Mutating a nanobody against a bacterial DUF427 domain

The target was a bacterial DUF427 domain-containing protein, and the binder was a 119-residue nanobody. All structures and binding effects described here were computed, not measured in a laboratory.

Target sequence: MTLELDVSEVSMSSGQSQDVPTEVSHKRVRAYLRGGLVADTRRPVLVWEHQHYPTYYLPAEDVLARLEPTGATRRSGRLGDGTVYDVRAGEAVAEAAAIGYPESPVPELRGLVRIAWEAMDHWFEEDEPVYVHPRDPHKRVDVLASSRHVVVRIGDVVVADSHRPHILFETGLPPRYYLPITDVRIDLLRPSDHRTQCPYKGTASYWDVVIGDTEHAGIVWSYPVPLPESQKIAGLACFYDERVDITVDGEPQQRPRTPFSPAS

Starting nanobody: QVQLVESGGGLVQPGGSLRLSCAASGFTFLYLIMYWVRQAPGKGPEWLSHMLILDGSTKYTDSVKGRFTISRDNAKNTLYLQMNSLKPDDTAVYYCVAIDPNKLDGEYWGQGTQVTVSS

In silico complex, binder last:
């Protein structure tokens, strides 16, 4: 199809490499489907098919479930021709849930299999559950107590005002300001049943903000029981930057800079 | 089962503005990394901007910085591209692309929407 692009041959928007970086991990990785052990490896391979996070490719000999070819193929200029498999663990079947590239132009992928994250019920790094995608060993999350003055506004309404934020610094991302709930206008918050997961922080709960007749859906999140590496943010509230105005020590915080923005 | 549908393209005069939309269905929207990509006639694809939907962080290529703004509405599972100060060189088919860490396929593409900047 002439409009369908093979994105594996296109540089990522941040101006990047056509290479597919790979790194053998020393972590034990296991995946389960309905109680059945699908894979158990001490030699998973982290593969950056894009700049944002890695995926696991597993040695095929460490996949304990049966990989049944579907007859479908997936072509990728960077990765090669992929054979798609169903994954069978006893009576449980995940359809079209795995792919291998036996003749990949990336030699490190040959003999490896990627299993779709959502096709498995559980993934573990060592004995700890891992959510959404593998932890990136080159990503750091620092959570630091601070006395900086953080004010959050929606329009002209102050919805949070704190001198005791915990500031979260994450590799490649802007800072996030986690505020004690006692410094938030909780009278404006309405709980949401929306939940998300993050491999570094855990499971987030969400709130809407209601100001008069206006509802700002899902604009606040919190991690009531974060993963250990982010434990300092437990129960603190964070606001989406793009939907609110944040000042830090009186200085407005802005969207990512453009080449035409003044230097800050 | 999964779908990205772009809209909002059309004909506009130089200096004008358009807002493109990309409605996503069948994804866990907040886990997506979403891109706007354009392809002008006879050119290779150009990756313009992306957003990590969960935290809202963005990045732009130099050719559109300051003129284009990526945004989203999480309640509507929709990504936007506000294009201001349009130039004839912006004439292209504009595609929405999603990367979903929960899916086996690497990237999902919409069918595109035409933007034409001409007198």

Residues are numbered sequentially along each chain, without an antibody numbering scheme. In the starting model, all three binding loops met the target. In CDR1, Leu30 and Tyr31 lay against target His194, Thr196, Gln197 and Val132, while Ile33 rested on His52 and Tyr53. CDR2 reached target His52, Leu173, Arg176, Thr196 and Tyr240. In CDR3, Leu104 nestled among target Ala97, Ala98, Ile99, Arg114 and Ala116, flanked by salt bridges from Lys103 to target Glu118 and from Asp105 to target Arg74. The framework touched the target's N-terminal segment and Glu242.

Every mutation below was in the nanobody, and each mutant was compared with the parent sequence, meaning the best design up to that point.

1. Changing leucine 54 to arginine in CDR2 was predicted to be advantageous. Leucine had leaned on target Thr196. Arginine kept the backbone hydrogen bond to target Tyr240, lay against Cys198 and hydrogen-bonded to the backbone of Gln197. Its long, polar-tipped side chain probably helped by reaching a backbone group that leucine could not bond with. This mutant became the parent sequence.

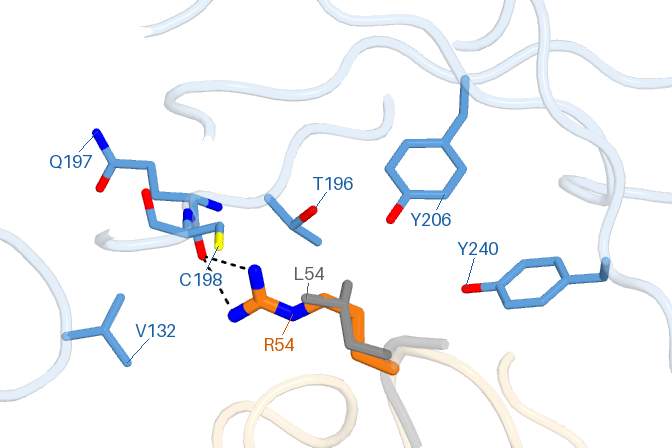
Leucine 54 to arginine near target Gln197, Cys198 and Tyr240, with the old side chain gray, the new one orange and target residues blue. In every panel, a dashed line is a polar contact in that particular model; some don't hold up in repeat predictions, and the text doesn't count them.

2. Mutating asparagine 102 to glycine in CDR3 gave a much higher predicted affinity. Asparagine had touched target Glu118 and shared a backbone-to-backbone hydrogen bond with it. Glycine made such bonds with both Trp117 and Glu118, and nanobody Tyr31 and Ser57 picked up contacts with target Thr196 and Pro174. The fuller backbone pairing plausibly anchored the loop. Gly102 joined Arg54 in the parent sequence.

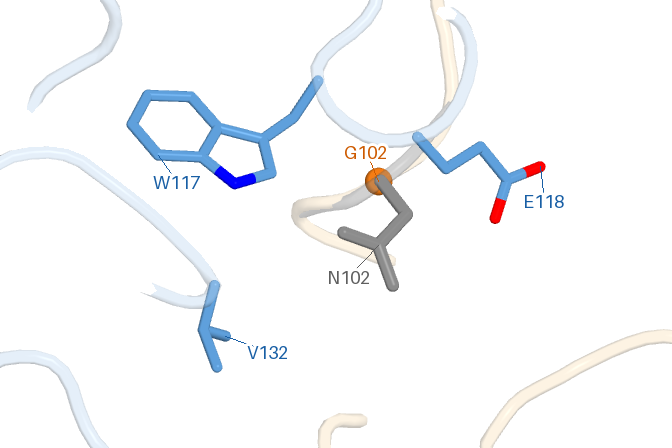
Asparagine 102 to glycine beside target Trp117, Glu118 and Val132.

3. Together, tyrosine 35 to aspartate in CDR1 and glutamate 107 to aspartate in CDR3 were predicted to be severely damaging. Tyr35 had contacted target Val10 and hydrogen-bonded to His52, whereas Glu107 only grazed Val7. The mutant could not be placed reliably on the target. Replacing a well-engaged ring with a short acid seems the likelier cause, but the two effects could not be separated.

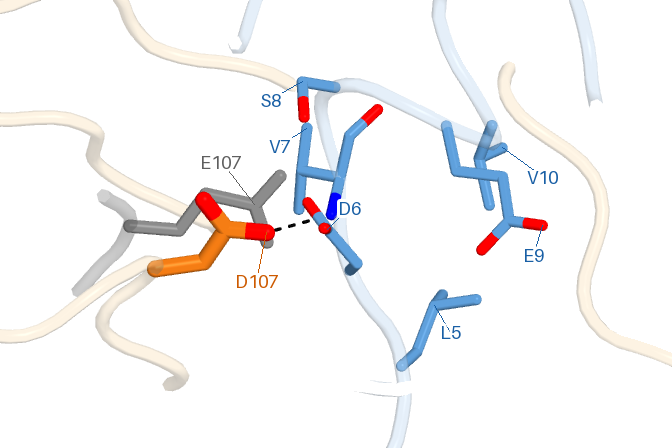
Glutamate 107 to aspartate near target Leu5 through Val10.

4. With leucine 52 changed to alanine in CDR2, the nanobody was a poorer predicted binder. Leucine had only brushed target His52 and Leu173, and alanine made no consistent contact. The nanobody shifted, with its Ser57 leaving target Pro174 and its Trp47 meeting target Gly15. Even a lightly touching hydrophobic side chain may fill space that keeps a loop seated.

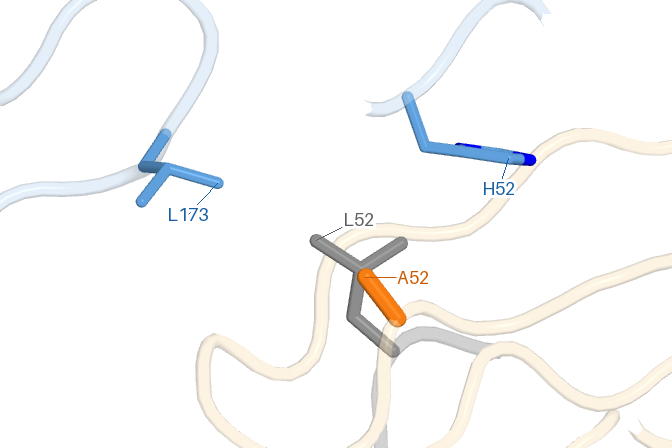
Leucine 52 to alanine near target His52 and Leu173.

5. The mutation of aspartate 105 to glutamate in CDR3 was predicted to be tolerated, with little change either way. Both acids lay against target Arg74 and formed a salt bridge with it, suggesting that charge mattered more than length here. Nanobody Asp55 lost its contact with target Leu173. The parent sequence kept Asp105.

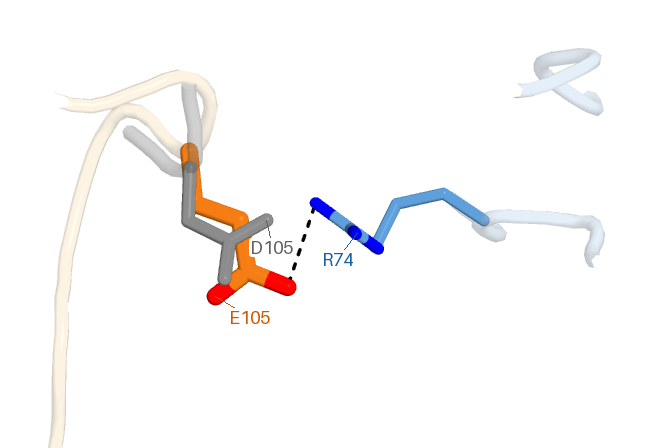
Aspartate 105 to glutamate beside target Arg74.

6. Two CDR1 mutations, isoleucine 33 to aspartate and tyrosine 35 to phenylalanine, were together computed to be highly unfavorable. No dependable binding arrangement emerged. Ile33 had covered target His52 and Tyr53, where a carboxylate would probably be costly to shield from water. Phenylalanine kept the ring of Tyr35 but lacked the hydroxyl for bonding to target His52. Either change, or both, could have been responsible.

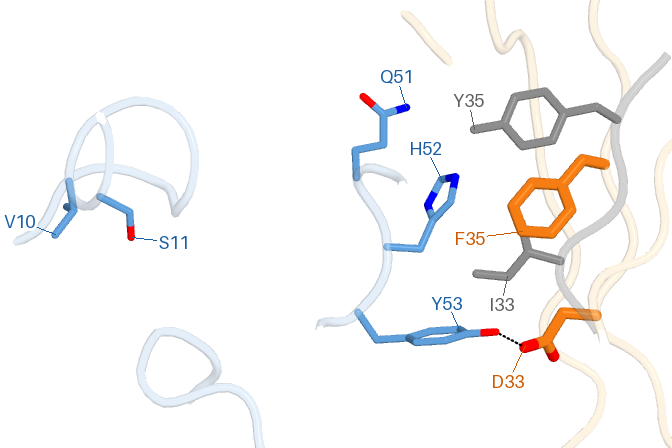
Isoleucine 33 to aspartate and tyrosine 35 to phenylalanine near target Val10, His52 and Tyr53.

7. Predicted affinity was far lower when leucine 104 to glycine was combined with glutamate 107 to tryptophan, both in CDR3. The model found no convincing placement. Glycine removed the side chain that had filled the largely nonpolar site around target Ala97, Ala98, Ile99 and Ala116, while tryptophan added bulk where glutamate had scarcely reached target Val7. The emptied site is a plausible explanation, though neither mutation was tested alone.

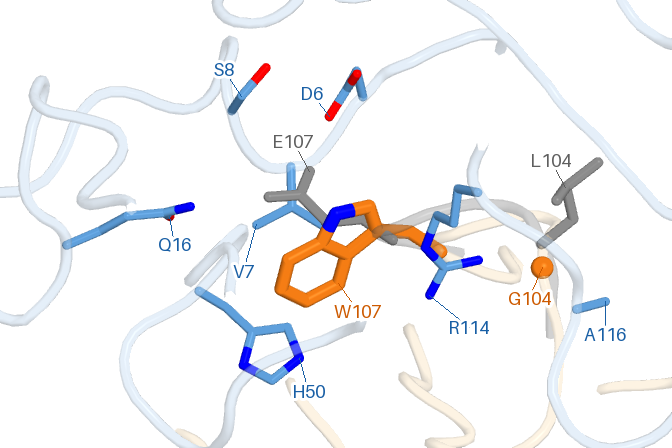
Leucine 104 to glycine and glutamate 107 to tryptophan, with target Val7, Arg114 and Ala116.

8. For glycine 102 to histidine, the predicted effect was strongly negative. Histidine touched target Trp117 and Val132 and hydrogen-bonded to the Val132 backbone, but of glycine's two backbone bonds it kept only the one to Trp117. The nanobody moved, and its Leu30 and Tyr31 lost contacts with target His194, Thr196 and Gln197. The local gains apparently could not offset the weaker backbone pairing and the loosened CDR1.

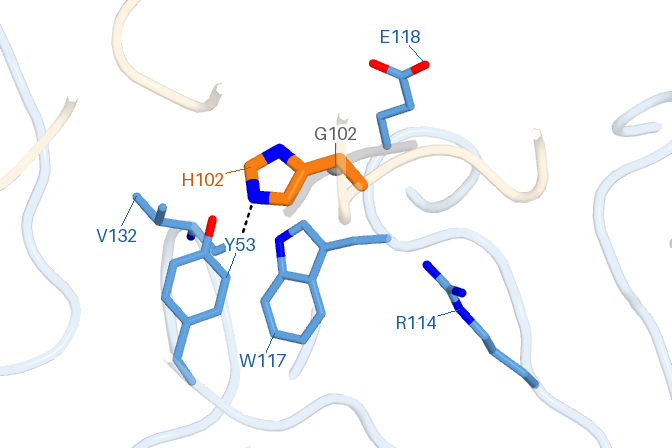
Glycine 102 to histidine among target Trp117, Glu118 and Val132.

9. Reversing a CDR2 charge, aspartate 55 to lysine, was computed to be unfavorable. Lysine preserved the contact with target Leu173 and the backbone bond to Arg176, and added a salt bridge to Glu170. However, both it and nanobody Arg54 now sat near the positively charged target Lys201. Arg54 lost its bond to target Gln197, and Ser57 left target Pro174. Crowding of positive charges may have outweighed the new salt bridge.

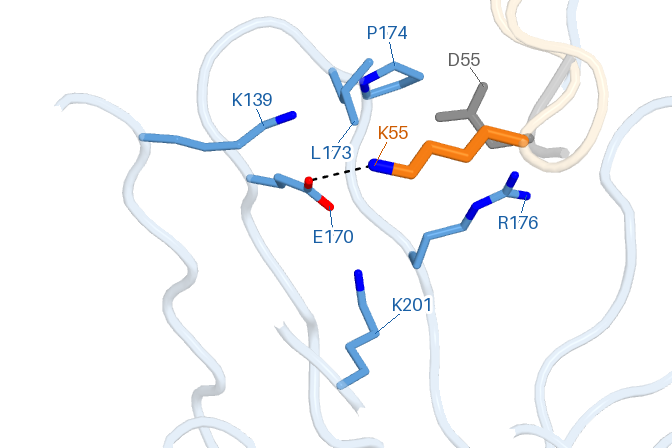
Aspartate 55 to lysine near target Glu170, Leu173, Arg176 and Lys201.

10. Lengthening aspartate 100 to glutamate in CDR3 produced a much poorer predicted binder. The mutant had no trustworthy position on the target. Asp100's only notable interaction had been its closeness to target Glu118, a like charge. A longer acid might have worsened that repulsion or distorted the loop, but the contacts did not explain so large an effect.

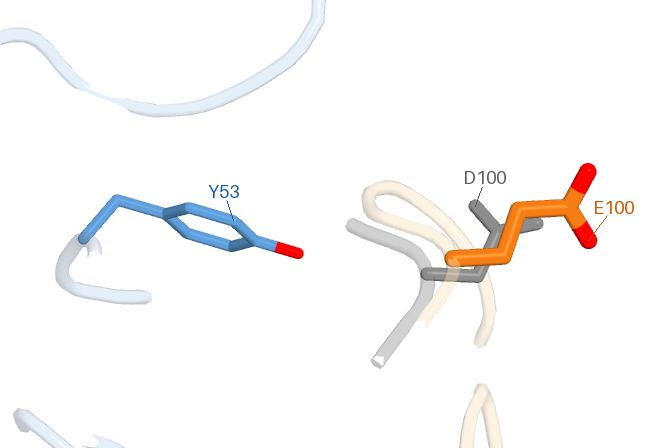
Aspartate 100 to glutamate near target Tyr53.

11. Pairing tyrosine 35 to methionine with leucine 104 to phenylalanine was predicted to be very damaging. Methionine lost tyrosine's hold on target Val10 and His52 and found no stable replacement. Phenylalanine retained all of leucine's neighbors and added target Ala96, while the nanobody shifted and its Glu107 bonded to target Ser11. This was the third mutant to lose Tyr35 and fare badly, which suggested a role for that residue, although the larger ring at 104 may also have contributed.

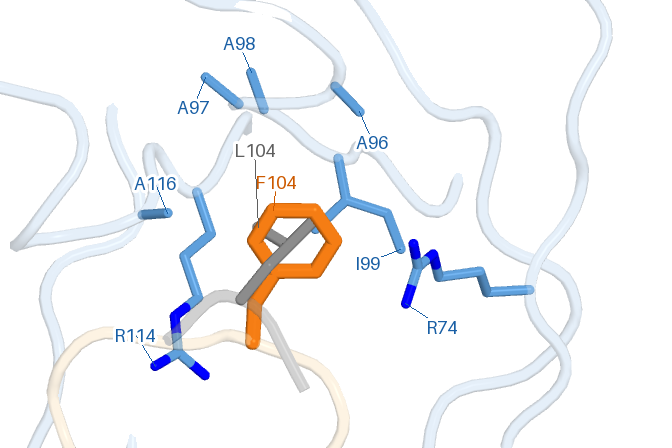
Leucine 104 to phenylalanine among target Ala96, Ala97, Ala98, Ile99, Arg114 and Ala116.

12. Replacing proline 101 with phenylalanine in CDR3 lowered predicted affinity sharply. Proline had fitted against target Tyr53, Val132 and His133. Phenylalanine kept Tyr53, reached target His50 and made a backbone bond to Arg114, but left Val132 and His133. As the nanobody moved, its Tyr31 lost the bond to target Gln197 and its Lys103 packed less closely against target Glu118. Proline's compact, rigid ring probably both suited the site and shaped the loop.

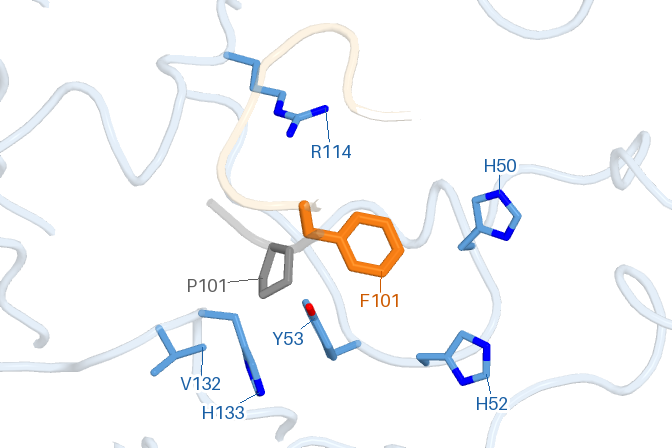
Proline 101 to phenylalanine near target His50, Tyr53, Val132 and His133.

13. The predicted effect of arginine 54 to tyrosine was also strongly negative. Tyrosine lay against target His133 and hydrogen-bonded to it, giving up arginine's interactions with Gln197, Cys198 and Tyr240. The binding position changed, and nanobody Ser57 and Ile99 parted from target Pro174 and His50. A stiff aromatic ring seemed unable to follow the path of the flexible arginine.

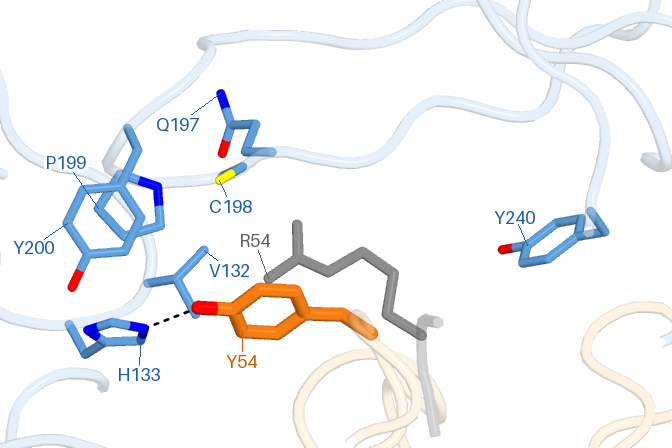
Arginine 54 to tyrosine near target His133, Gln197, Cys198 and Tyr240.

14. Histidine 50 to tyrosine in CDR2, together with glycine 102 to tyrosine in CDR3, was computed to be favorable. Tyr50 rested on target His52, as histidine had. Tyr102 kept both backbone bonds to target Trp117 and Glu118 and added packing against those residues and Val132. The nanobody shifted, gaining contacts from Tyr35 to target His52 and from Arg54 to target Thr196, while Leu30, Asp55 and Ser57 each lost one. Position 102 could therefore hold a large ring with the backbone pairing intact, but neither mutation alone could be credited with the gain. Both were kept.

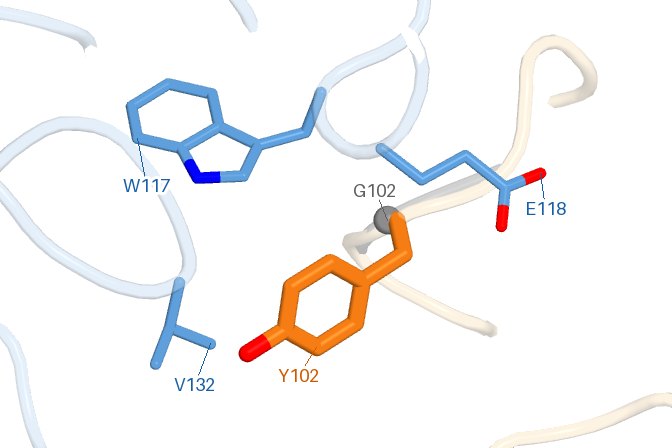
Glycine 102 to tyrosine beside target Trp117, Glu118 and Val132.

That mutant was the best design overall. It differed from the start by Tyr50, Arg54 and Tyr102, had a confidently modelled interface and was a far better predicted binder.

Final nanobody: QVQLVESGGGLVQPGGSLRLSCAASGFTFLYLIMYWVRQAPGKGPEWLSYMLIRDGSTKYTDSVKGRFTISRDNAKNTLYLQMNSLKPDDTAVYYCVAIDPYKLDGEYWGQGTQVTVSS

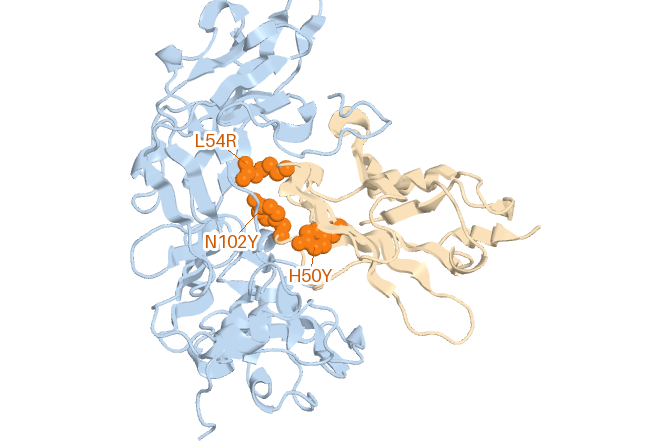
The final complex, with the target pale blue, the nanobody pale orange and the side chains that differ from the start as orange spheres.

The predictions favor a CDR3 whose residue 102 pairs its backbone with both target Trp117 and Glu118, as glycine and tyrosine did. Around it, they support proline at 101, lysine at 103 facing target Glu118, leucine at 104 in the site around target Ala97 to Ile99, and either acid at 105 facing target Arg74. Target His52 and Tyr53 appear to suit the hydrophobic Ile33, a ring at 50 and the hydrogen-bonding Tyr35. The evidence for 33, 35, 50 and 104 came only from paired mutations. In CDR2, the predictions favor leucine over alanine at 52, a long, flexible arginine at 54 near target Thr196 and Tyr240, and aspartate at 55, which formed a salt bridge with target Arg176 in the final model.

The predictions argue against lysine at 55, a longer acid at 100, phenylalanine at 101, histidine at 102 and tyrosine at 54. Most of these made new local contacts, apparently at the cost of established ones elsewhere in the interface.